Editing a minibinder against tubulin-specific chaperone A

Target, tubulin-specific chaperone A from leotiomyceta: MAPPSRISIATGSLNRLVKEEASYHREQRQQQDSITKLEQGQSSDENAEYQLRQERKALEETKALFPRLRLQIQEARAKLEQQLEDEGQGGQSTAEEITKAKEAVAASLVAEREIR

Starting binder: SLSRAERFRRRITREITADAVRIYRESGSDEAFLLYVVEDFLAFGIQPNEESAREAARRLLARV

Folding the sequences together gives this model.
């Protein structure tokens, strides 16, 4: 089996970063929903105030991940864009690898806009 | 307890390593293993530069 190409690896890295960011946004939404339920008094647990405090702390920790993830996505996208530009100068990548790389760049830009 | 950022870093490192081992076993290529680990360690900020990522990759390969 031939080793994977550099562009294919970079494509996978960018896609993995975007997938992880989306996963943390889902977790953030779940945490926000839990906080809303606790604030409305839907729990009869005497520990509701403690649970609310713990859930708010978890939300803040989740939110703290996004600035670094966002920079990592921007950097991975820039690297892949540079590799795509280099391919225009006579690279060795297959058409399918180039298509997948362009799709990964596009998906990362869509994700960035939807978060903004 | 571990922060969420540290849990993320550990999980992604473990996933990258598992994928690299699979690539190594399928290809028989030290170079493929090293390239895969270096690129992902840089992309996820696990290592700060290519030299340190390469050194970490070599240490991982030695354990395979």
């Amino acid at each position: 089996m031939a080793p994977p190409s550099r562009i294919s690896i970079a494509t996978g890295s960018l896609n993995r970063l975007v997938k992880e960011e989306a996963s943390y946004h889902r977790e953030q939404r779940q945490q926000q929903d839990s906080i809303t339920k606790l604030e409305q008094g839907q729990s009869s647990d005497e520990n509701a105030e403690y649970q609310l405090r713990q859930e708010r702390k978890a939300l803040e920790e989740t939110k703290a991940l996004f600035p670094r993830l966002r920079l990592q996505i921007q950097e991975a996208r820039a690297k892949l864009e540079q590799q795509l530009e280099d391919e225009g100068q006579g690279g060795q990548s297959t058409a399918e690898e180039i298509t997948k790389a362009k799709e990964a760049v596009a998906a990362s830009l869509v994700a960035e806009r939807e978060i903004r | 307890s571990l922060s969420r950022a540290e849990r993320f870093r550990r999980r992604i490192t473990r996933e990258i390593t598992a994928d690299a081992v699979r690539i190594y076993r399928e290809s028989g290529s030290d170079e493929a293993f090293l390239l895969y680990v270096v690129e992902d360690f840089l992309a996820f900020g696990i290592q700060p530069n290519e030299e340190s990522a390469r050194e970490a990759a070599r240490r991982l390969l030695a354990r395979v």

Every structure and every effect on binding described here comes from computation rather than experiment.

Q: Does the binder edit R11→K leave predicted binding better or worse than in the starting design?

A: Neither; predicted binding looks about equal. The edit swaps one positive side chain for another in the first helix. Neither version can be placed reliably on the target, so there are no contacts to compare. The starting design remains the running best.

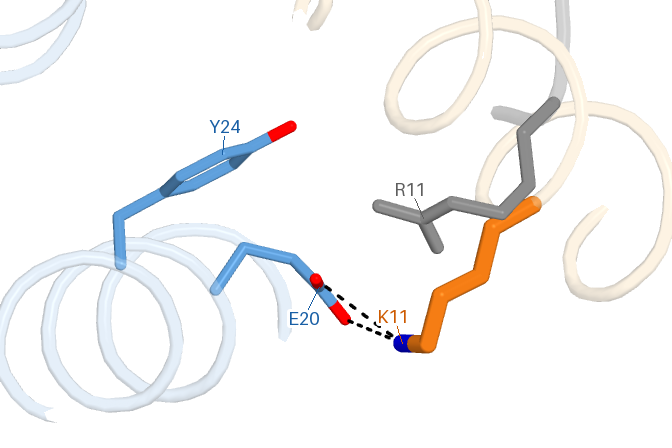
R11→K is shown with target E20 and Y24, with the old side chain in gray, the new one in orange and target residues in blue. Only one of the repeated predictions is pictured each time, with dashes for its possible hydrogen bonds; a bond that most other predictions lack is treated as absent in the text.

Q: Is the binder expected to be worse after F44→V?

A: No, it is predicted to bind about the same. A small branched side chain replaces an aromatic ring in the second helix, but how the binder sits on the target is still uncertain. The edit is dropped.

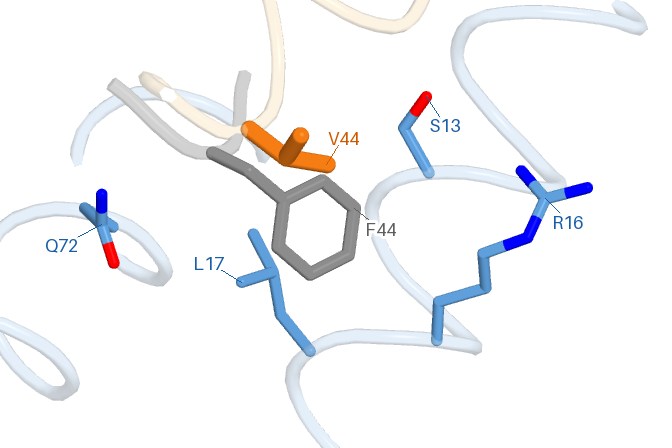
F44→V is shown with target S13, R16, L17 and Q72.

Q: Could F8→M give the binder a tighter hold on the target?

A: Yes, a tighter hold is predicted. The binder now has a credible placement, with M8 in its first helix resting against target Y24 and L65. Flexible methionine may fit this hydrophobic patch more easily than a rigid ring does. This variant becomes the running best.

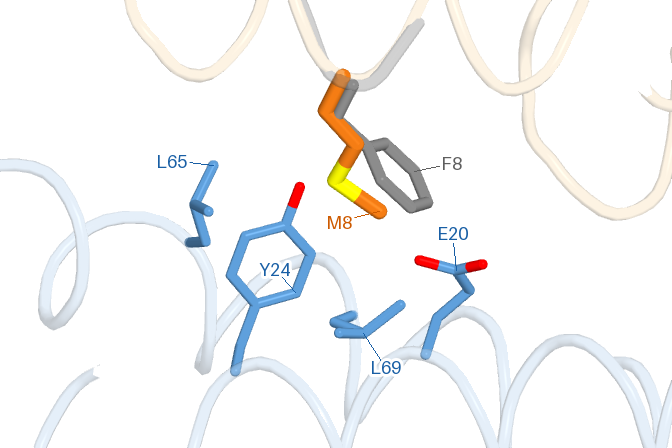
F8→M is shown with target E20, Y24, L65 and L69.

Q: Going by the predictions, is D40→N something I'd regret ordering?

A: No, it greatly improves predicted binding. In the second helix, D40 has a hydrogen bond to target S13 and a salt bridge to target R16; asparagine keeps only the hydrogen bond. Binder F44 gains contact with target S13, while binder R4, M8 and A32 lose their packing against target E61, L65 and P3, respectively. These shifts do not readily explain so large a gain, but a neutral amide may cost less to bury than a charge. The edit joins the running best.

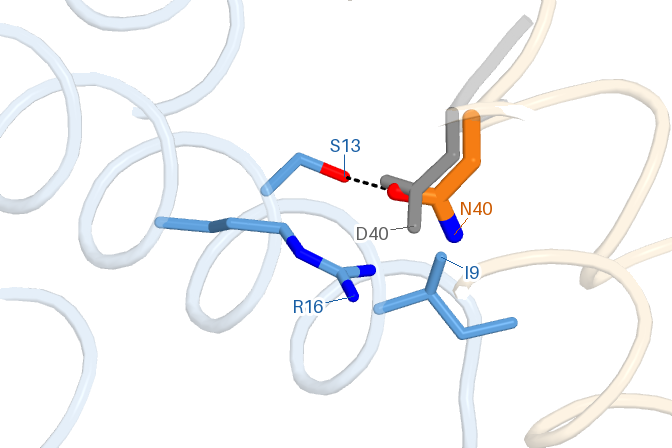
D40→N is shown with target I9, S13 and R16.

Q: Does E15→D leave the binder binding better or worse than the running best?

A: Neither; modelled binding is about equal. The shorter acid in the first helix keeps the salt bridge to target R16, lies against that residue and no longer sits near the like charge of target E20. Binder E26 also meets target M1. With no clear net benefit, E15 stays.

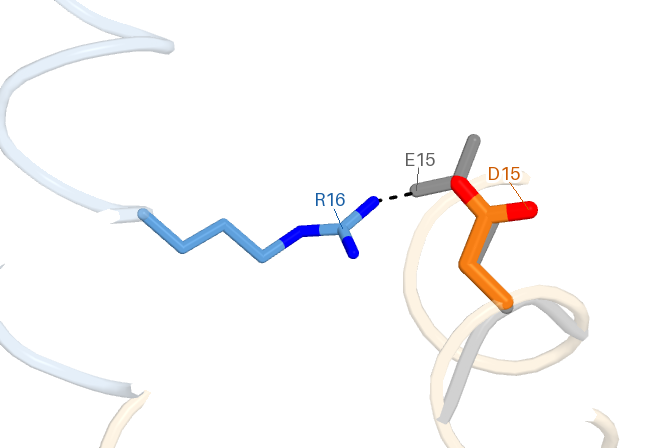
E15→D is shown with target R16.

Q: Is the binder worse after L35→E + F44→L?

A: Yes, it is predicted to bind far worse. Both edits lie in the second helix. Position 35 trades packing against target R6 and I9 for a salt bridge to that arginine. Position 44 keeps target L17 and its backbone hydrogen bond to target Q72, but loses target S13 and R16. New contacts from binder R4 to target A58, E61 and T62 do not rescue the variant. Either edit could be responsible, and neither is kept.

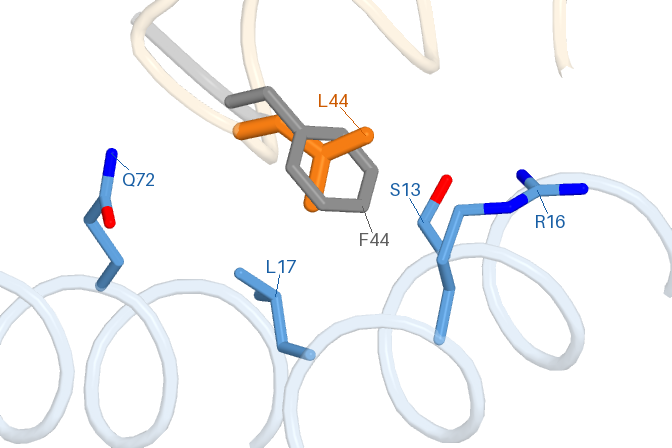
F44→L is shown with target S13, R16, L17 and Q72.

Q: Could A43→E tighten the binder's hold?

A: No, the predicted hold is much looser. A43, in the second helix, only brushes target S13, L17 and Q72, yet with glutamate the binder has no reliable placement. There is probably little room here for a longer, charged side chain. A43 stays.

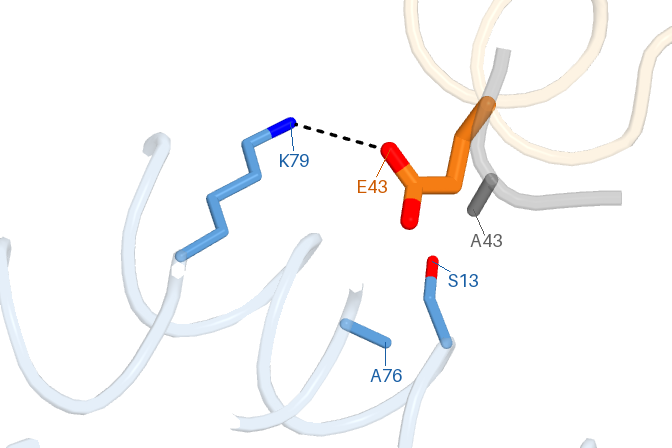
A43→E is shown with target S13, A76 and K79.

Q: Would I regret ordering F44→L on its own?

A: Probably; predicted binding gets much worse. Leucine again retains target L17 and the backbone bond to target Q72 while losing target S13 and R16. Binder E26 and A32 pick up target M1 and P3, but this does not compensate. The broad ring seems to cover a surface that leucine cannot. Valine's earlier lack of effect may reflect a design that had no settled placement to lose. F44 stays.

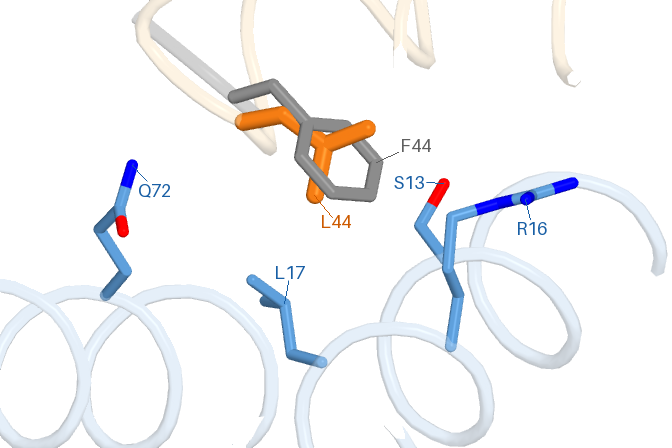
F44→L is shown with target S13, R16, L17 and Q72.

Q: Does Y36→R + G45→A leave binding better or worse?

A: Far worse, by prediction. In the running best, Y36 in the second helix leans on target I9, and the backbone of loop residue G45 hydrogen-bonds to target R68. The variant cannot be placed with confidence. Arginine may be a poor partner for a hydrophobic isoleucine, or alanine may strain the loop; this variant cannot separate the two. Both edits are dropped.

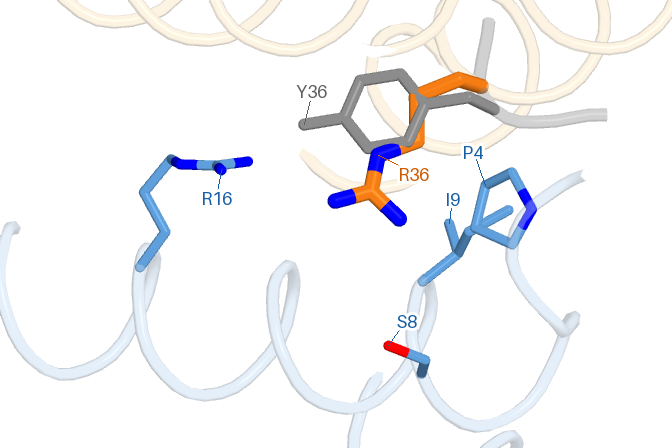
Y36→R is shown with target P4, S8, I9 and R16.

Q: Is the binder worse after S27→T + D30→P?

A: No, it is predicted to bind better. In the first helix, S27 contacts target P3, whereas threonine also reaches target M1, as does binder E26. Position 30 has no lasting target contact either way. The extra methyl group may improve packing at the target's N-terminus, and proline may steady the start of the second helix, but the credit cannot be divided. Both edits enter the running best.

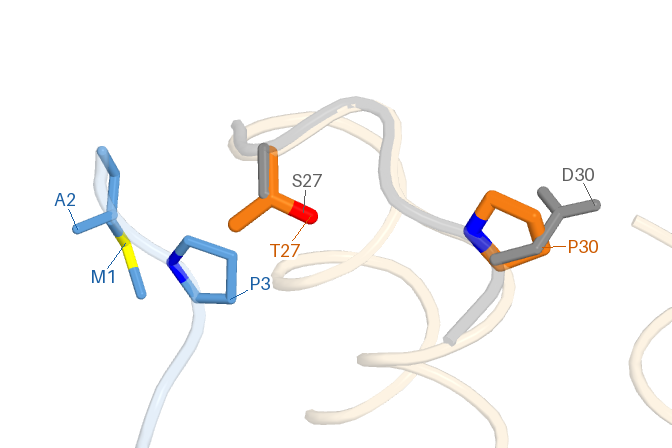
S27→T + D30→P is shown with target M1, A2 and P3.

Q: Could N40→K give a tighter hold?

A: No, the modelled hold is far looser. The hydrogen bond to target S13 disappears, and the binder sits differently, with K40 forming a salt bridge to target E46 and a hydrogen bond to target N47. Together with the aspartate result, this suggests that the site suits a compact, neutral polar group better than either charge. N40 stays.

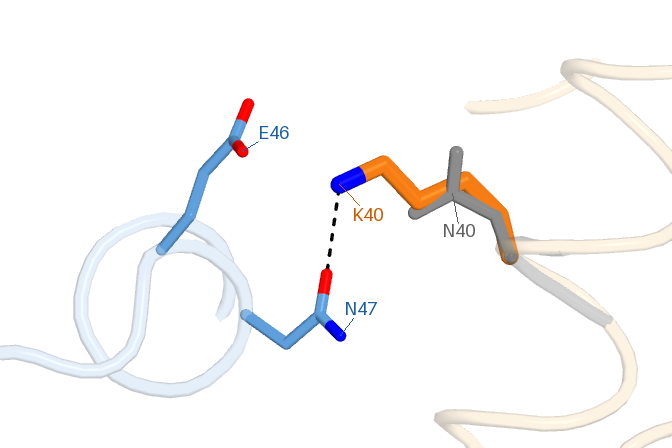
N40→K is shown with target E46 and N47, with the old binder laid onto the new pose.

Q: Is E26→G + G45→A something I'd regret ordering, binding-wise?

A: Not really; predicted binding is essentially unchanged. In the first helix, position 26 exchanges packing against target M1 for a hydrogen bond between their backbones. A45 preserves the loop's backbone bond to target R68, and binder R9 is no longer close to that arginine. Alanine's acceptance here casts suspicion on Y36→R in the earlier pair, without proving it. Neither edit is kept.

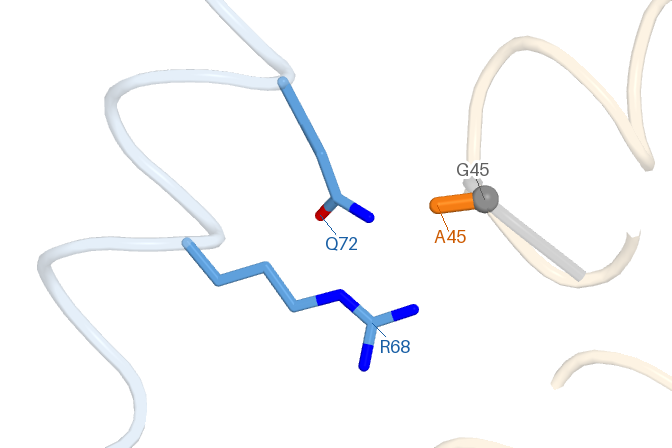
G45→A is shown with target R68 and Q72.

Q: Does L35→Y + E39→L leave binding better or worse than the running best?

A: Predicted binding is far worse. Both new residues in the second helix lie against target R6 and I9, and binder A32 gains target P3, but E39's salt bridges to target R6 and K79 are gone. Tyrosine may be too bulky, or leucine may offer too little in place of the charge pairing. The cause is unresolved, and both edits are dropped.

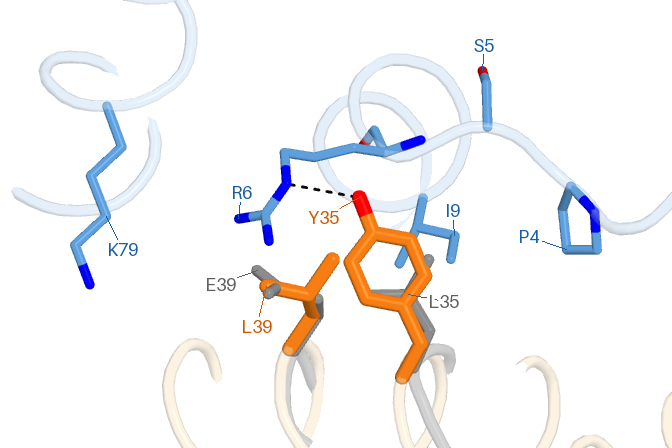
L35→Y + E39→L is shown with target P4, S5, R6, I9 and K79.

Q: Is the binder worse after I12→L?

A: No, it is expected to bind about the same. I12, in the first helix, only grazes target R16, and leucine adds an equally faint touch on target E20. Such light contact probably does little to distinguish the two shapes. I12 stays.

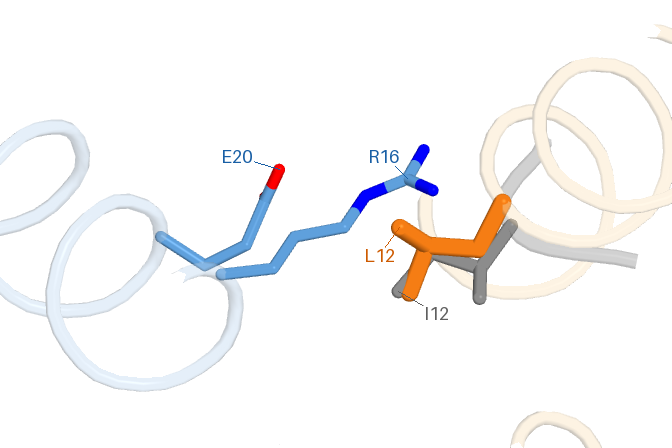
I12→L is shown with target R16 and E20.

Q: Could M8→A strengthen the hold on the target?

A: No, the predicted hold stays similar. M8 nestles against target Y24, L65 and L69, while alanine only just reaches the tyrosine. Binder R4 and R11 also lose their contacts with target Y24. In possible compensation, binder I12 meets target E20 and binder R9 moves away from target R68. The earlier gain from F8→M may therefore owe more to removing the ring than to adding methionine. M8 stays.

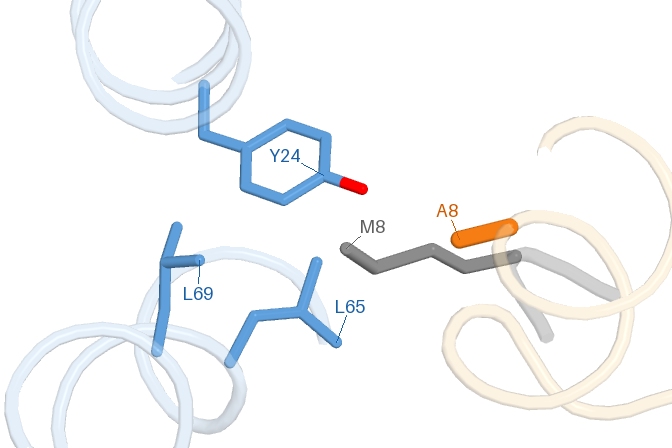
M8→A is shown with target Y24, L65 and L69.

Q: Would I regret ordering R7→Y?

A: Not really; computed binding hardly changes. R7, in the first helix, skims target E61, and tyrosine finds no steady partner, suggesting a peripheral position. Elsewhere, binder I12 gains target E20, binder R4 loses target Y24, and binder R9 parts from target R68. The edit is not kept.

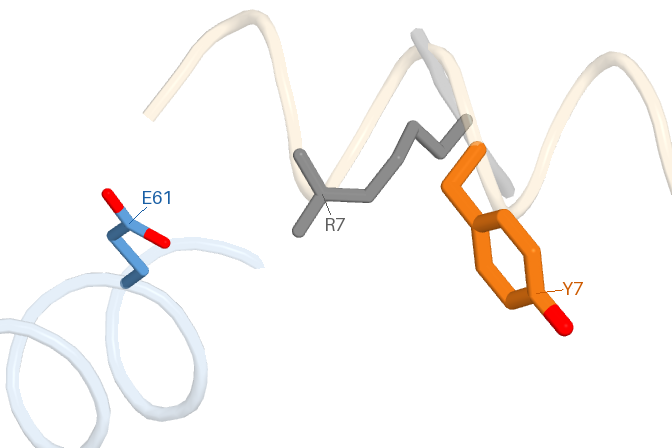
R7→Y is shown with target E61.

Q: Does R9→N + F44→L leave binding better or worse?

A: Much worse, in the prediction. Asparagine in the first helix removes a positive charge near target R68 and makes no lasting contact. L44 retains target R16, L17 and Q72, and binder I12 gains target E20, but binder G45 loses its backbone bond to target R68. F44→L is the likely cause, since it is costly alone; the effect of R9→N is not isolated. Both are dropped.

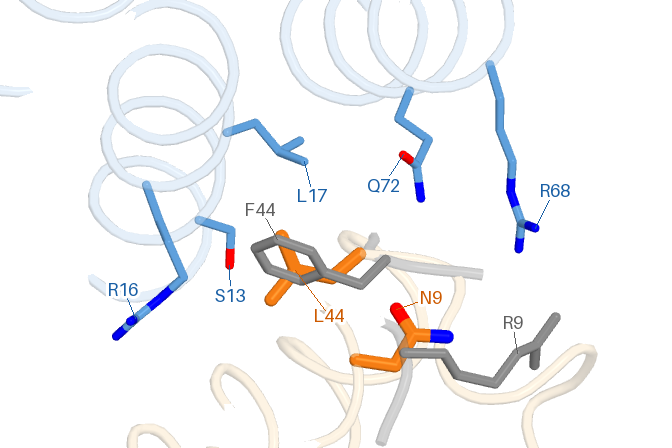
R9→N + F44→L is shown with target S13, R16, L17, R68 and Q72.

Q: Is the binder worse after E39→W?

A: No, it is predicted to bind about the same. The salt bridges to target R6 and K79 vanish, but tryptophan spreads across target R6, I9, A10 and K79. Broad packing apparently makes up for the charge pairing, so an acid is not essential here. E39 stays.

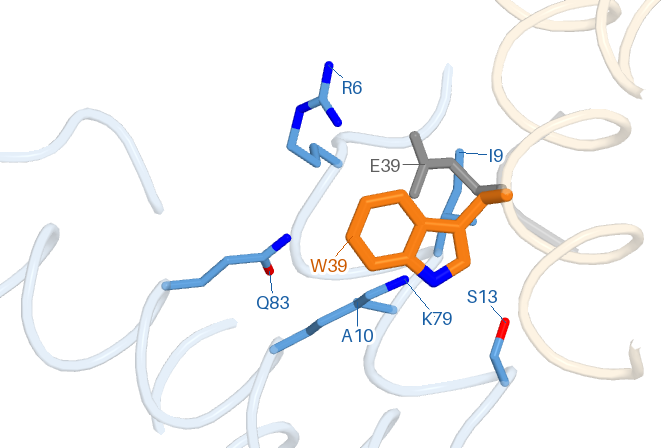
E39→W is shown with target R6, I9, A10, S13, K79 and Q83.

Q: Could I16→L give the binder a tighter hold?

A: No, the modelled hold stays similar. Either side chain at this first-helix position makes only glancing contact with target R16. Binder D19 loses its salt bridge to that arginine, while binder R9 leaves the like charge of target R68; these shifts may be minor or may cancel. The edit is not kept.

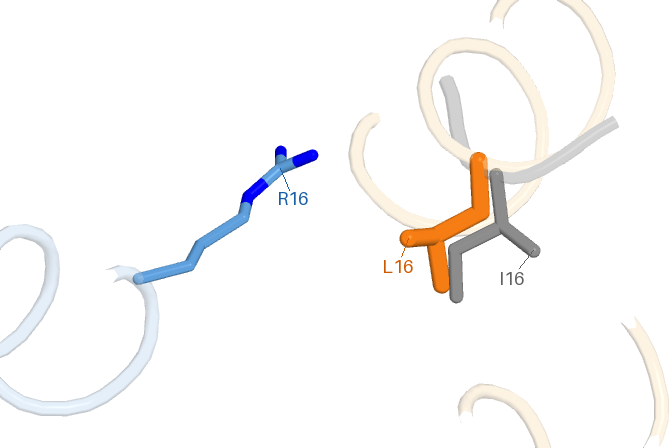
I16→L is shown with target R16.

The best design overall carries F8→M + S27→T + D30→P + D40→N. It has a confidently modelled interface and is predicted to bind far better than the starting design.

Its sequence: SLSRAERMRRRITREITADAVRIYRETGSPEAFLLYVVENFLAFGIQPNEESAREAARRLLARV

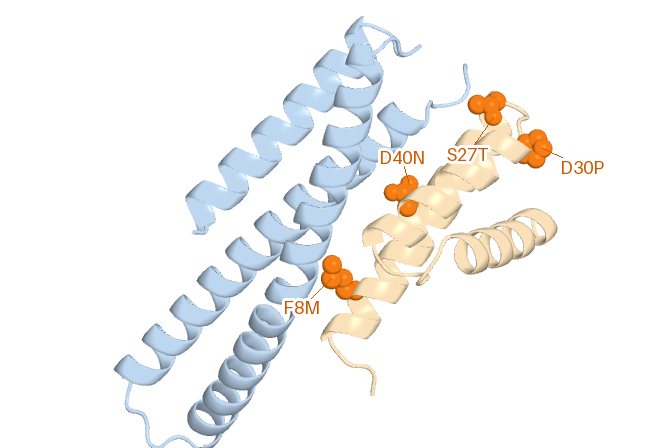
The whole final complex is shown with the target in pale blue, the binder in pale orange and the side chains that differ from the start as orange spheres.

The predictions favor a binder whose second helix fits closely around target S13, R16 and L17: neutral asparagine at binder position 40 for hydrogen bonding, small alanine at 43 and phenylalanine at 44 for broad packing. Binder L35 and Y36 cover target I9 and are sensible to retain, although neither is edited alone. Binder position 39 can meet target R6 and K79 with either glutamate's charge or tryptophan's surface, while the backbone at binder positions 44 and 45 bonds to target Q72 and R68.

On the first helix, the predictions favor methionine or alanine at position 8, facing target Y24, and T27 against the target's N-terminus when paired with binder P30. Binder positions 7, 12, 15 and 16 tolerate the edits tried. The choices to avoid in the binder are phenylalanine at 8, aspartate or lysine at 40, glutamate at 43, leucine at 44, and the pairs Y36→R + G45→A and L35→Y + E39→L.